A binder for this site on the lactose/cellobiose-specific IIA component of a Bacilli PTS system faces a mixed chemical problem: the target's helices present methionine, isoleucine and leucine side chains among histidines and acidic residues, so one small protein must meet both greasy and polar surface.

The target sequence is: MNQEQLEAVMGLIIHSGNAKSDAMEAITAAKEGNFEQADQQVKQAEEAIVEAHHAQTSMLTNEAQGNAAEITLLTIHSQDHLMTAIAFCDLTKEIIELHKRIASAIT

The starting design, a 79-residue minibinder, is: GDAEYAALSPLQFKAYVARERRKAAVAAKAARDAKPDPKEGDRARHEVGDEFPREQVRILKLVAKGNGVSVDVILLTYF

The predicted pose of the binder on its target:
């Protein structure tokens, strides 16, 4: 794996990790009733996913140009990070909505 | 310095990355916000965002060498 490919892999892992961390903090904020903070942290998680997609777009561009990287456990692992981060963020939005409904129902 | 990075365990490196990625995210957002044209702002954000993985790959190689393990083992095991 060349330097550029390793940087893309690392970017996918790092930015997906940021998204999951921000989403977890958003859930914590929602549990505490801090819905403005929860919504802000979802936006931060979505921004991290955009950065992760930037790394993926670079790999796809190289593949379209005939420079496809060898598929390894590490490249698969990096994609798993991105896919799970996207799913996690989508579920986080649903969890926040549930907490908003619970808070409204008991007020 | 590099000697301090090479002395990190893989777990300590993971914790270092977690702390530094928040700083990098703030820097990338600031670079975007400094541009009046949204397309230029997005490009600036991505350019700054690309710097962080490149630096962490450099440090990762130092950690791998210092611990006598491959980069792949660190990323697959701890990340």
């Amino acid at each position: 794996m060349n330097q550029e490919q390793l940087e893309a892999v690392m970017g996918l892992i790092i930015h997906s990790g940021n998204a999951k961390s921000d989403a977890m903090e958003a859930i914590t904020a929602a549990k505490e009733g801090n819905f403005e903070q929860a919504d802000q942290q979802v936006k931060q998680a979505e921004e991290a996913i955009v950065e992760a997609h930037h790394a993926q777009t670079s790999m796809l561009t190289n593949e379209a140009q005939g420079n496809a990287a060898e598929i390894t456990l590490l490249t698969i692992h990096s994609q798993d990070h991105l896919m799970t981060a996207i799913a996690f963020c989508d579920l986080t939005k649903e969890i926040i909505e549930l907490h908003k409904r619970i808070a409204s129902a008991i007020t | 310095g590099d000697a301090e990075y090479a002395a990190l365990s893989p777990l300590q490196f993971k914790a270092y990355v977690a702390r530094e990625r928040r700083k990098a995210a703030v820097a990338a957002k600031a670079a975007r916000d400094a541009k009046p044209d949204p397309k230029e702002g997005d490009r600036a954000r991505h350019e700054v965002g690309d710097e962080f993985p490149r630096e962490q790959v450099r440090i990762l190689k130092l950690v791998a060498k210092g611990n006598g393990v491959s980069v792949d083992v660190i990323l697959l095991t701890y990340f």

All structures and outcomes here are computed, so a prediction rather than an assay decides how each variant ranks.

When it comes to isoleucine in place of Val17, in the binder's second helix, predicted binding gets worse than in the starting design. Valine rests against the target's Ile14, and isoleucine keeps that contact while also reaching Met10. The added contact does not explain the decline, and valine stays.

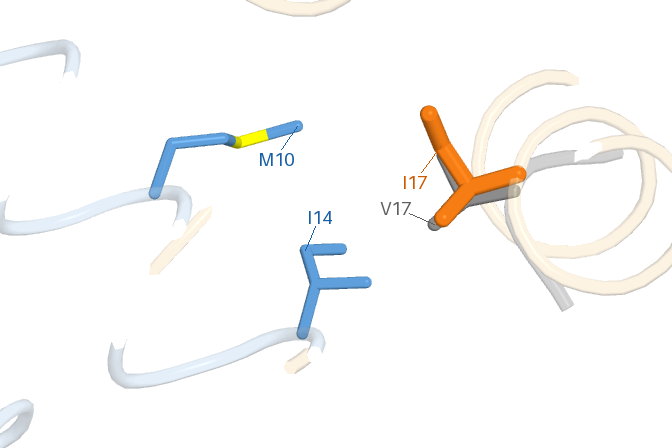
Isoleucine (orange) in place of Val17 (gray), with the target's Met10 and Ile14 in blue. Each close-up shows one of several predicted models, with close polar atoms joined by dashes; some don't hold up in repeat predictions, and the text doesn't count them.

The model estimates that arginine in place of His46, in the third helix, greatly diminishes binding. Histidine hydrogen-bonds to the target's Glu51 and lies against its His54, whereas the arginine variant cannot be placed reliably on the target. The compact ring may supply a geometry that a long, flexible cation cannot.

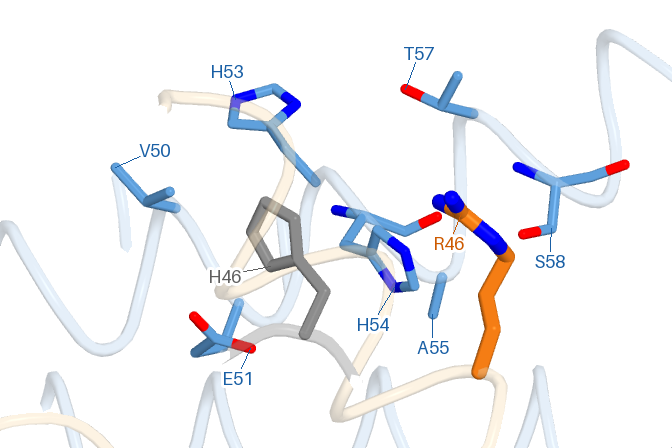
Arginine in place of His46, overlaid on the earlier pose near the target's Glu51 and His54.

Carrying histidine in place of Arg45, the binder is predicted to interact far more weakly than the best design so far. This third-helix arginine lies along the target's Glu47 and Glu51 and forms a salt bridge with the latter. The variant yields no dependable complex, leaving open whether the lost contacts or the new ring is responsible.

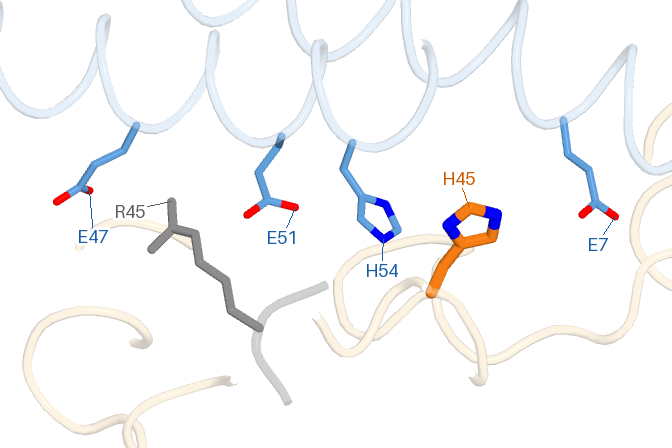
Histidine in place of Arg45, overlaid on the earlier pose near the target's Glu47 and Glu51.

The modeled complex suggests that phenylalanine in place of Arg21, in the second helix, tightens binding. Arginine touches the target's Ile14, Gly17 and Asn18 and hydrogen-bonds to Asn18. Phenylalanine keeps only the packing against Ile14 and Asn18, so a flat, uncharged ring probably suits this partly greasy surface better. The substitution is carried forward.

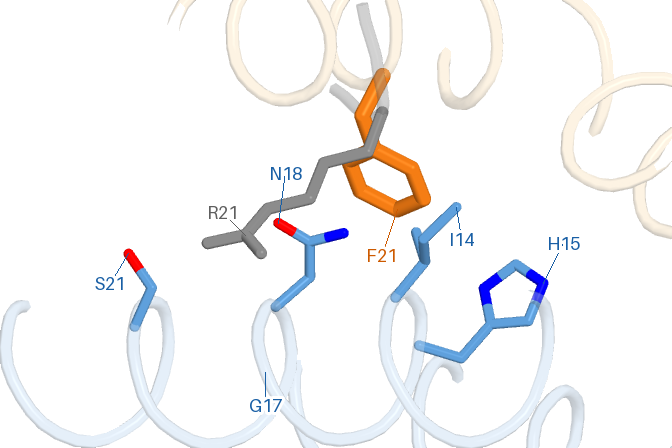
Phenylalanine in place of Arg21, beside the target's Ile14, Gly17 and Asn18.

The computed annotation for isoleucine in place of Pro53, in the third helix, is strongly affinity-enhancing. Proline covers the target's Met10 and Gly11, and isoleucine extends that coverage to Glu7 and Ile14. Elsewhere, the binder's Val71 and Asp72 reach the target's Leu6 and Leu74, respectively, while its Gln56 leaves Met10. Isoleucine plausibly fills the space over the glycine, which has no side chain, and may also steady the helix. It joins Phe21 in the best design so far.

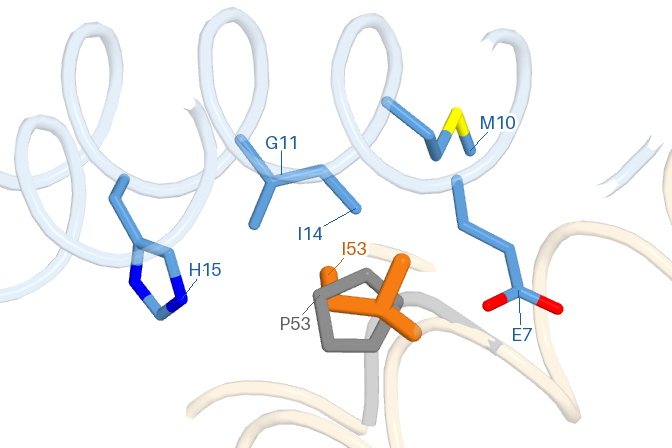
Isoleucine in place of Pro53, beside the target's Glu7, Met10, Gly11 and Ile14.

For the variant with asparagine in place of Val57, one turn along that helix, predicted affinity falls. Both side chains meet the target's Leu6, Glu7 and Met10, but a polar amide is probably costly to bury there. The binder's Phe13 also loses the target's Met10 and its Phe52 loses Ile14, although its Leu60 gains Met10.

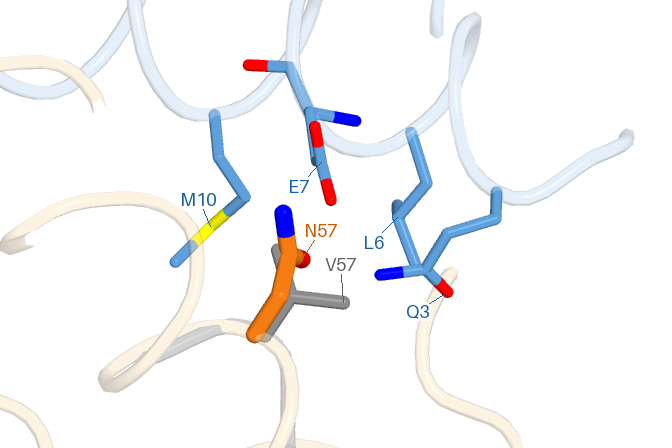
Asparagine in place of Val57, beside the target's Leu6, Glu7 and Met10.

With serine in place of Ile53, modeled binding gets worse. Serine retains the target's Glu7 but gives up Met10, Gly11 and Ile14, and the binder's fourth helix sheds some packing too. Despite new contacts from the binder's Phe21 and Gln56, a small polar side chain seems to leave this spot underfilled.

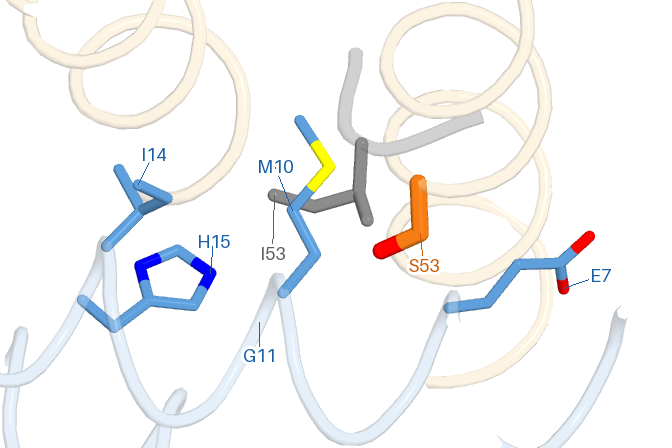
Serine in place of Ile53, near the target's Glu7, Met10, Gly11 and Ile14.

By the model's estimate, tyrosine in place of Leu60, in the third helix, sharply diminishes binding. Leucine only grazes the target's Met10, yet the tyrosine variant has no trustworthy placement. The leucine may help hold the binder's own shape, though the target contacts cannot establish this.

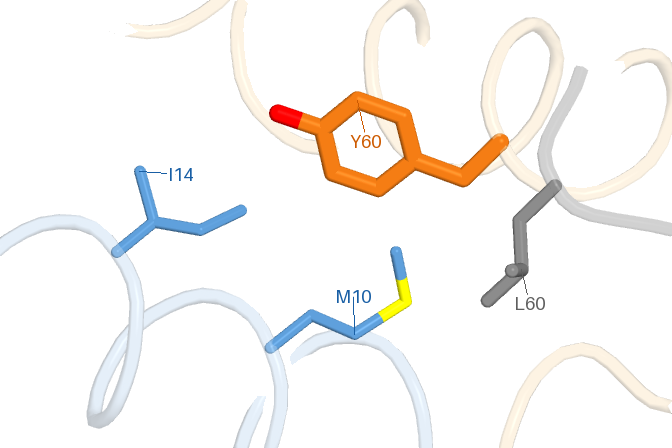
Tyrosine in place of Leu60, with the target's Met10 and Ile14.

With histidine in place of Phe79, in the terminal loop, the binder's predicted interaction is weaker than that of the best design so far. Phenylalanine leans on the target's Ile13 and makes a backbone hydrogen bond to His81, while histidine merely brushes Lys20 and His81. The binder's Tyr78 picks up contacts, including Ile13, but its Phe21, Phe52 and Leu75 each lose some packing. A nonpolar ring may help keep the interface seated.

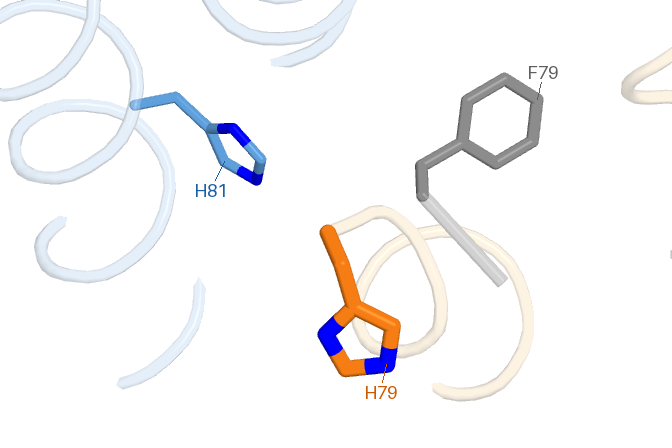
Histidine in place of Phe79 near the target's His81, with the old binder overlaid on the new pose.

The modeled complex suggests that glutamate in place of Arg22, in the second helix, leaves binding about unchanged. Arginine forms salt bridges with the target's Asp22 and Glu25, and glutamate finds no lasting partner. These bridges apparently contribute little, perhaps because water competes for the charges. Arg22 is retained.

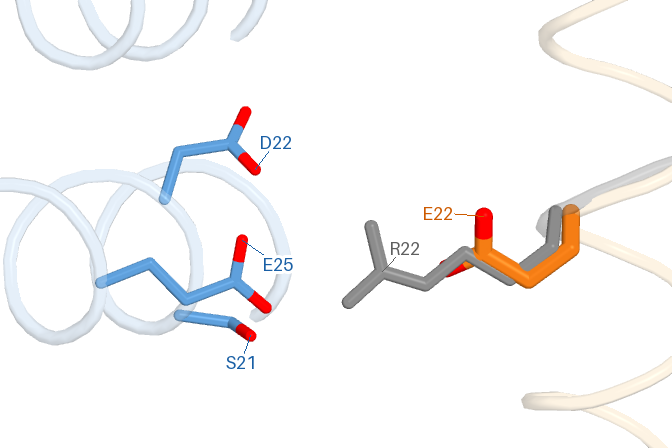
Glutamate in place of Arg22, near the target's Asp22 and Glu25.

For aspartate in place of Leu60, the computed annotation is strongly affinity-reducing. Leucine's faint touch on the target's Met10 gives way to a complex too uncertain to interpret. Since both a large aromatic and a small acid fare badly, this position likely needs leucine's size as well as its nonpolar character.

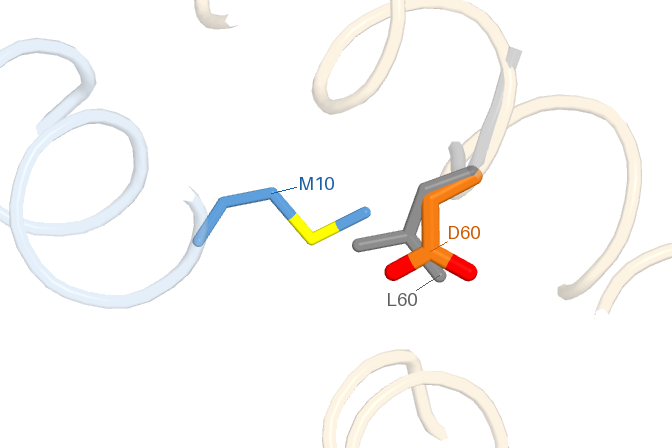
Aspartate in place of Leu60, overlaid on the earlier pose near the target's Met10.

For the variant with tyrosine in place of Ile53, predicted affinity falls steeply. Tyrosine keeps all of isoleucine's partners and adds packing and a hydrogen bond with the target's His15. Other contacts appear nearby, but the binder's Phe13 leaves Met10, its Arg32 loses a salt bridge to Glu47, and its Arg45 stops packing against Glu51. The ring may be too large, shifting the binder to make room.

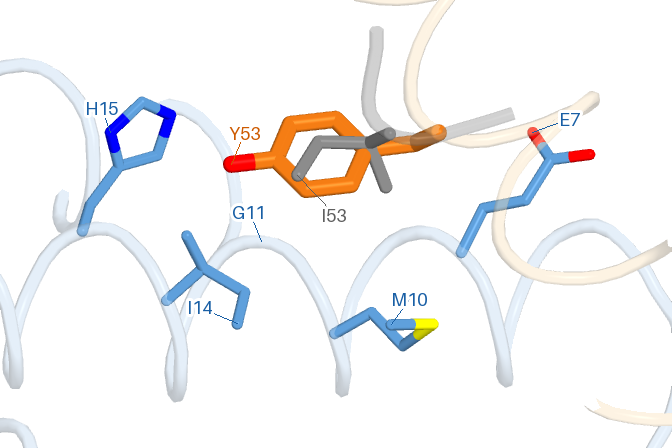
Tyrosine in place of Ile53, beside the target's Met10, Gly11, Ile14 and His15.

When it comes to tyrosine in place of Phe52, in the third helix, predicted binding stays about where it is. Either ring rests on the target's Ile14, and the added hydroxyl finds no target partner. Phe52 stays.

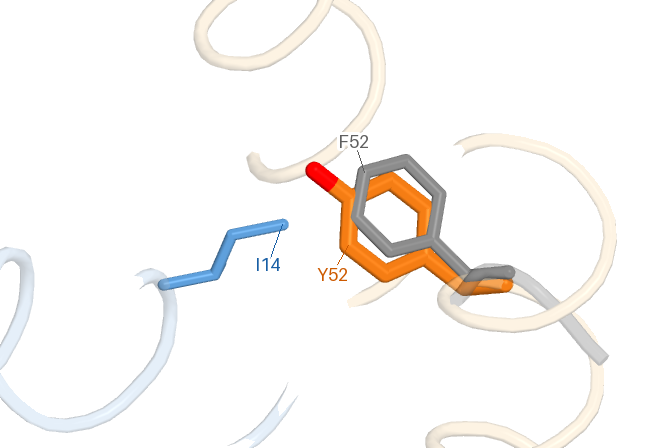
Tyrosine in place of Phe52, beside the target's Ile14.

The model estimates that asparagine in place of Asp72, in the fourth helix, makes little difference to binding. These similarly shaped residues both touch the target's Leu74, suggesting that the charge is unimportant here. Asp72 is kept.

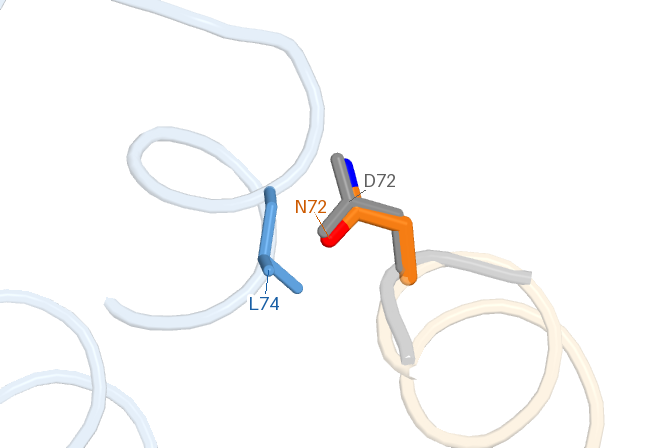
Asparagine in place of Asp72, beside the target's Leu74.

Carrying phenylalanine in place of Arg45, the binder is expected to hold the target more weakly than the best design so far. The ring still touches the target's Glu51 but cannot form arginine's salt bridge. The links from the binder's Arg32 and Asp50 to the target's Glu47 and His54 also disappear. As with histidine, a rigid ring may sit awkwardly in this polar region.

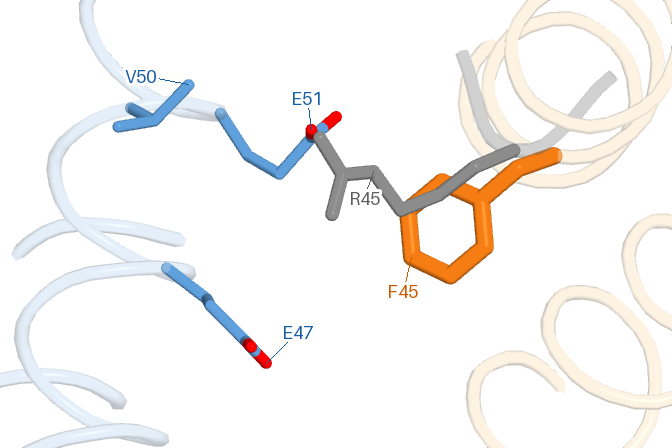
Phenylalanine in place of Arg45, near the target's Glu47, Val50 and Glu51.

The modeled complex suggests that tyrosine in place of Phe21 tightens binding. The ring stays against the target's Ile14 and Asn18 and now also touches and hydrogen-bonds to His15. Meanwhile, the binder's Leu60 settles against Met10 and its Phe52 leaves Ile14. The hydroxyl probably adds a polar anchor while preserving the ring's packing, and Tyr21 is carried forward with Ile53.

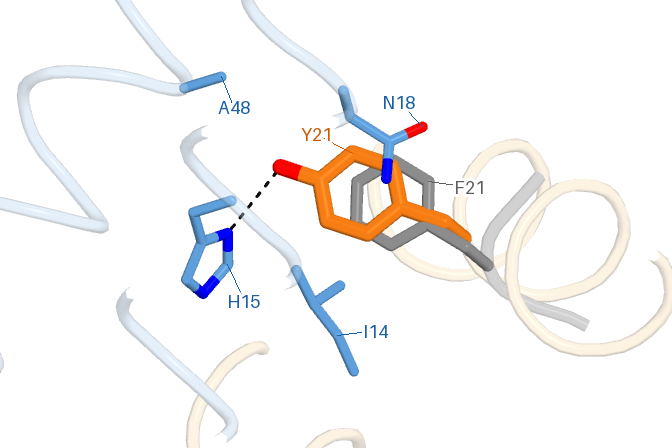
Tyrosine in place of Phe21, beside the target's Ile14, His15 and Asn18.

The computed annotation for valine in place of Arg54, in the third helix, is roughly affinity-neutral. Valine preserves the packing against the target's Glu7 but drops the salt bridge to it, which therefore seems dispensable. Arg54 remains.

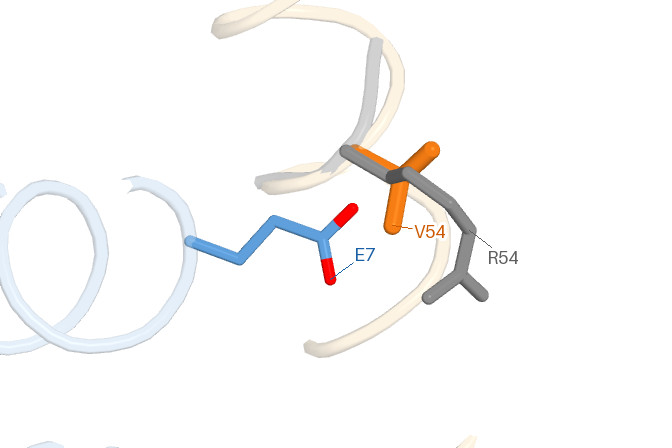
Valine in place of Arg54, beside the target's Glu7.

For the variant with methionine in place of Gln56, also in the third helix, predicted affinity stays about level. Both residues lie against the target's Ile14, and the binder's Arg22 loses its bridge to the target's Asp22. The greasier side chain brings no evident benefit and is not adopted.

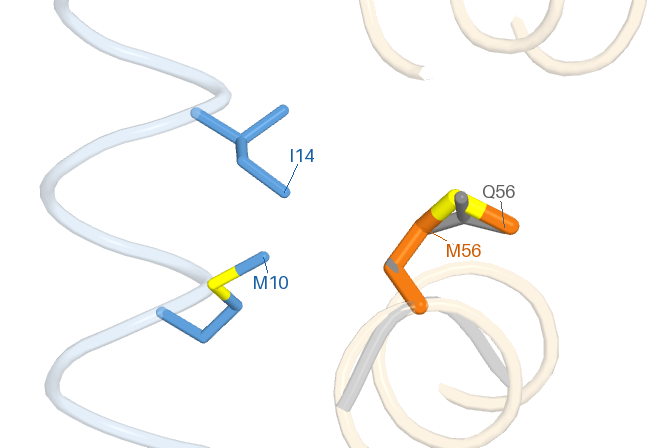
Methionine in place of Gln56, near the target's Met10 and Ile14.

With alanine in place of Arg45, modeled binding stays much as it is. Alanine scarcely reaches the target's Glu51, so that salt bridge goes, as do those from the binder's Arg22 and Arg32 to the target's Asp22 and Glu47. This suggests that histidine and phenylalanine suffer more from introducing a ring than from removing arginine. The substitution is not carried forward.

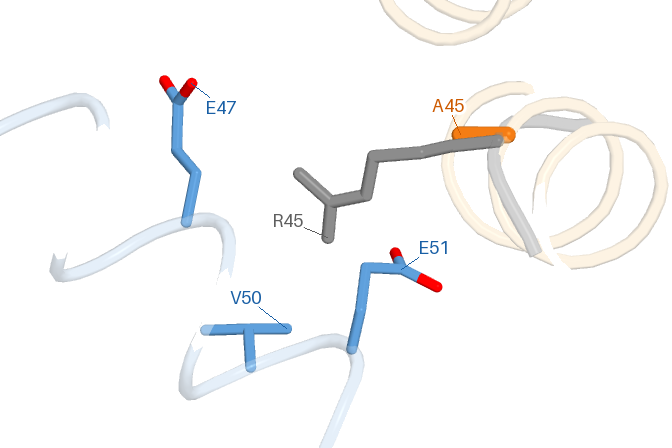
Alanine in place of Arg45, near the target's Glu47, Val50 and Glu51.

The best design overall has tyrosine in place of Arg21 and isoleucine in place of Pro53. It ranks far above the start, with a confidently predicted interface.

Its sequence is: GDAEYAALSPLQFKAYVAREYRKAAVAAKAARDAKPDPKEGDRARHEVGDEFIREQVRILKLVAKGNGVSVDVILLTYF

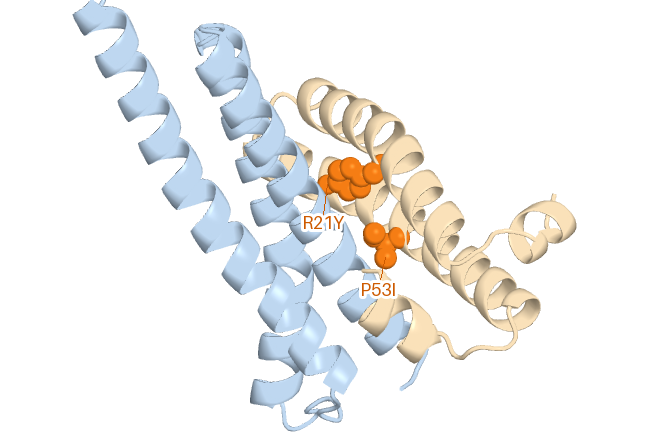
The final complex, with the target pale blue, the binder pale orange, and the substituted Tyr21 and Ile53 side chains as orange spheres.

The predictions favor a binder that covers the target's Met10, Gly11 and Ile14 with well-fitted nonpolar side chains. Binder position 53 does best with isoleucine, ahead of proline, small polar serine and bulky tyrosine. Position 21 favors an aromatic ring over the target's Ile14 and Asn18, preferably tyrosine, which also reaches His15. Around these, the predictions favor keeping the binder's valines at 17 and 57, leucine at 60 and phenylalanine at 79, along with His46 opposite the target's Glu51 and His54.

The salt bridges from binder positions 22, 45 and 54 each appear optional, and modest substitutions at 52, 56 and 72 are tolerated. The predictions disfavor rings at 45, arginine at 46, extra bulk at 17, 53 or 60, and polar replacements at 53, 57, 60 or 79.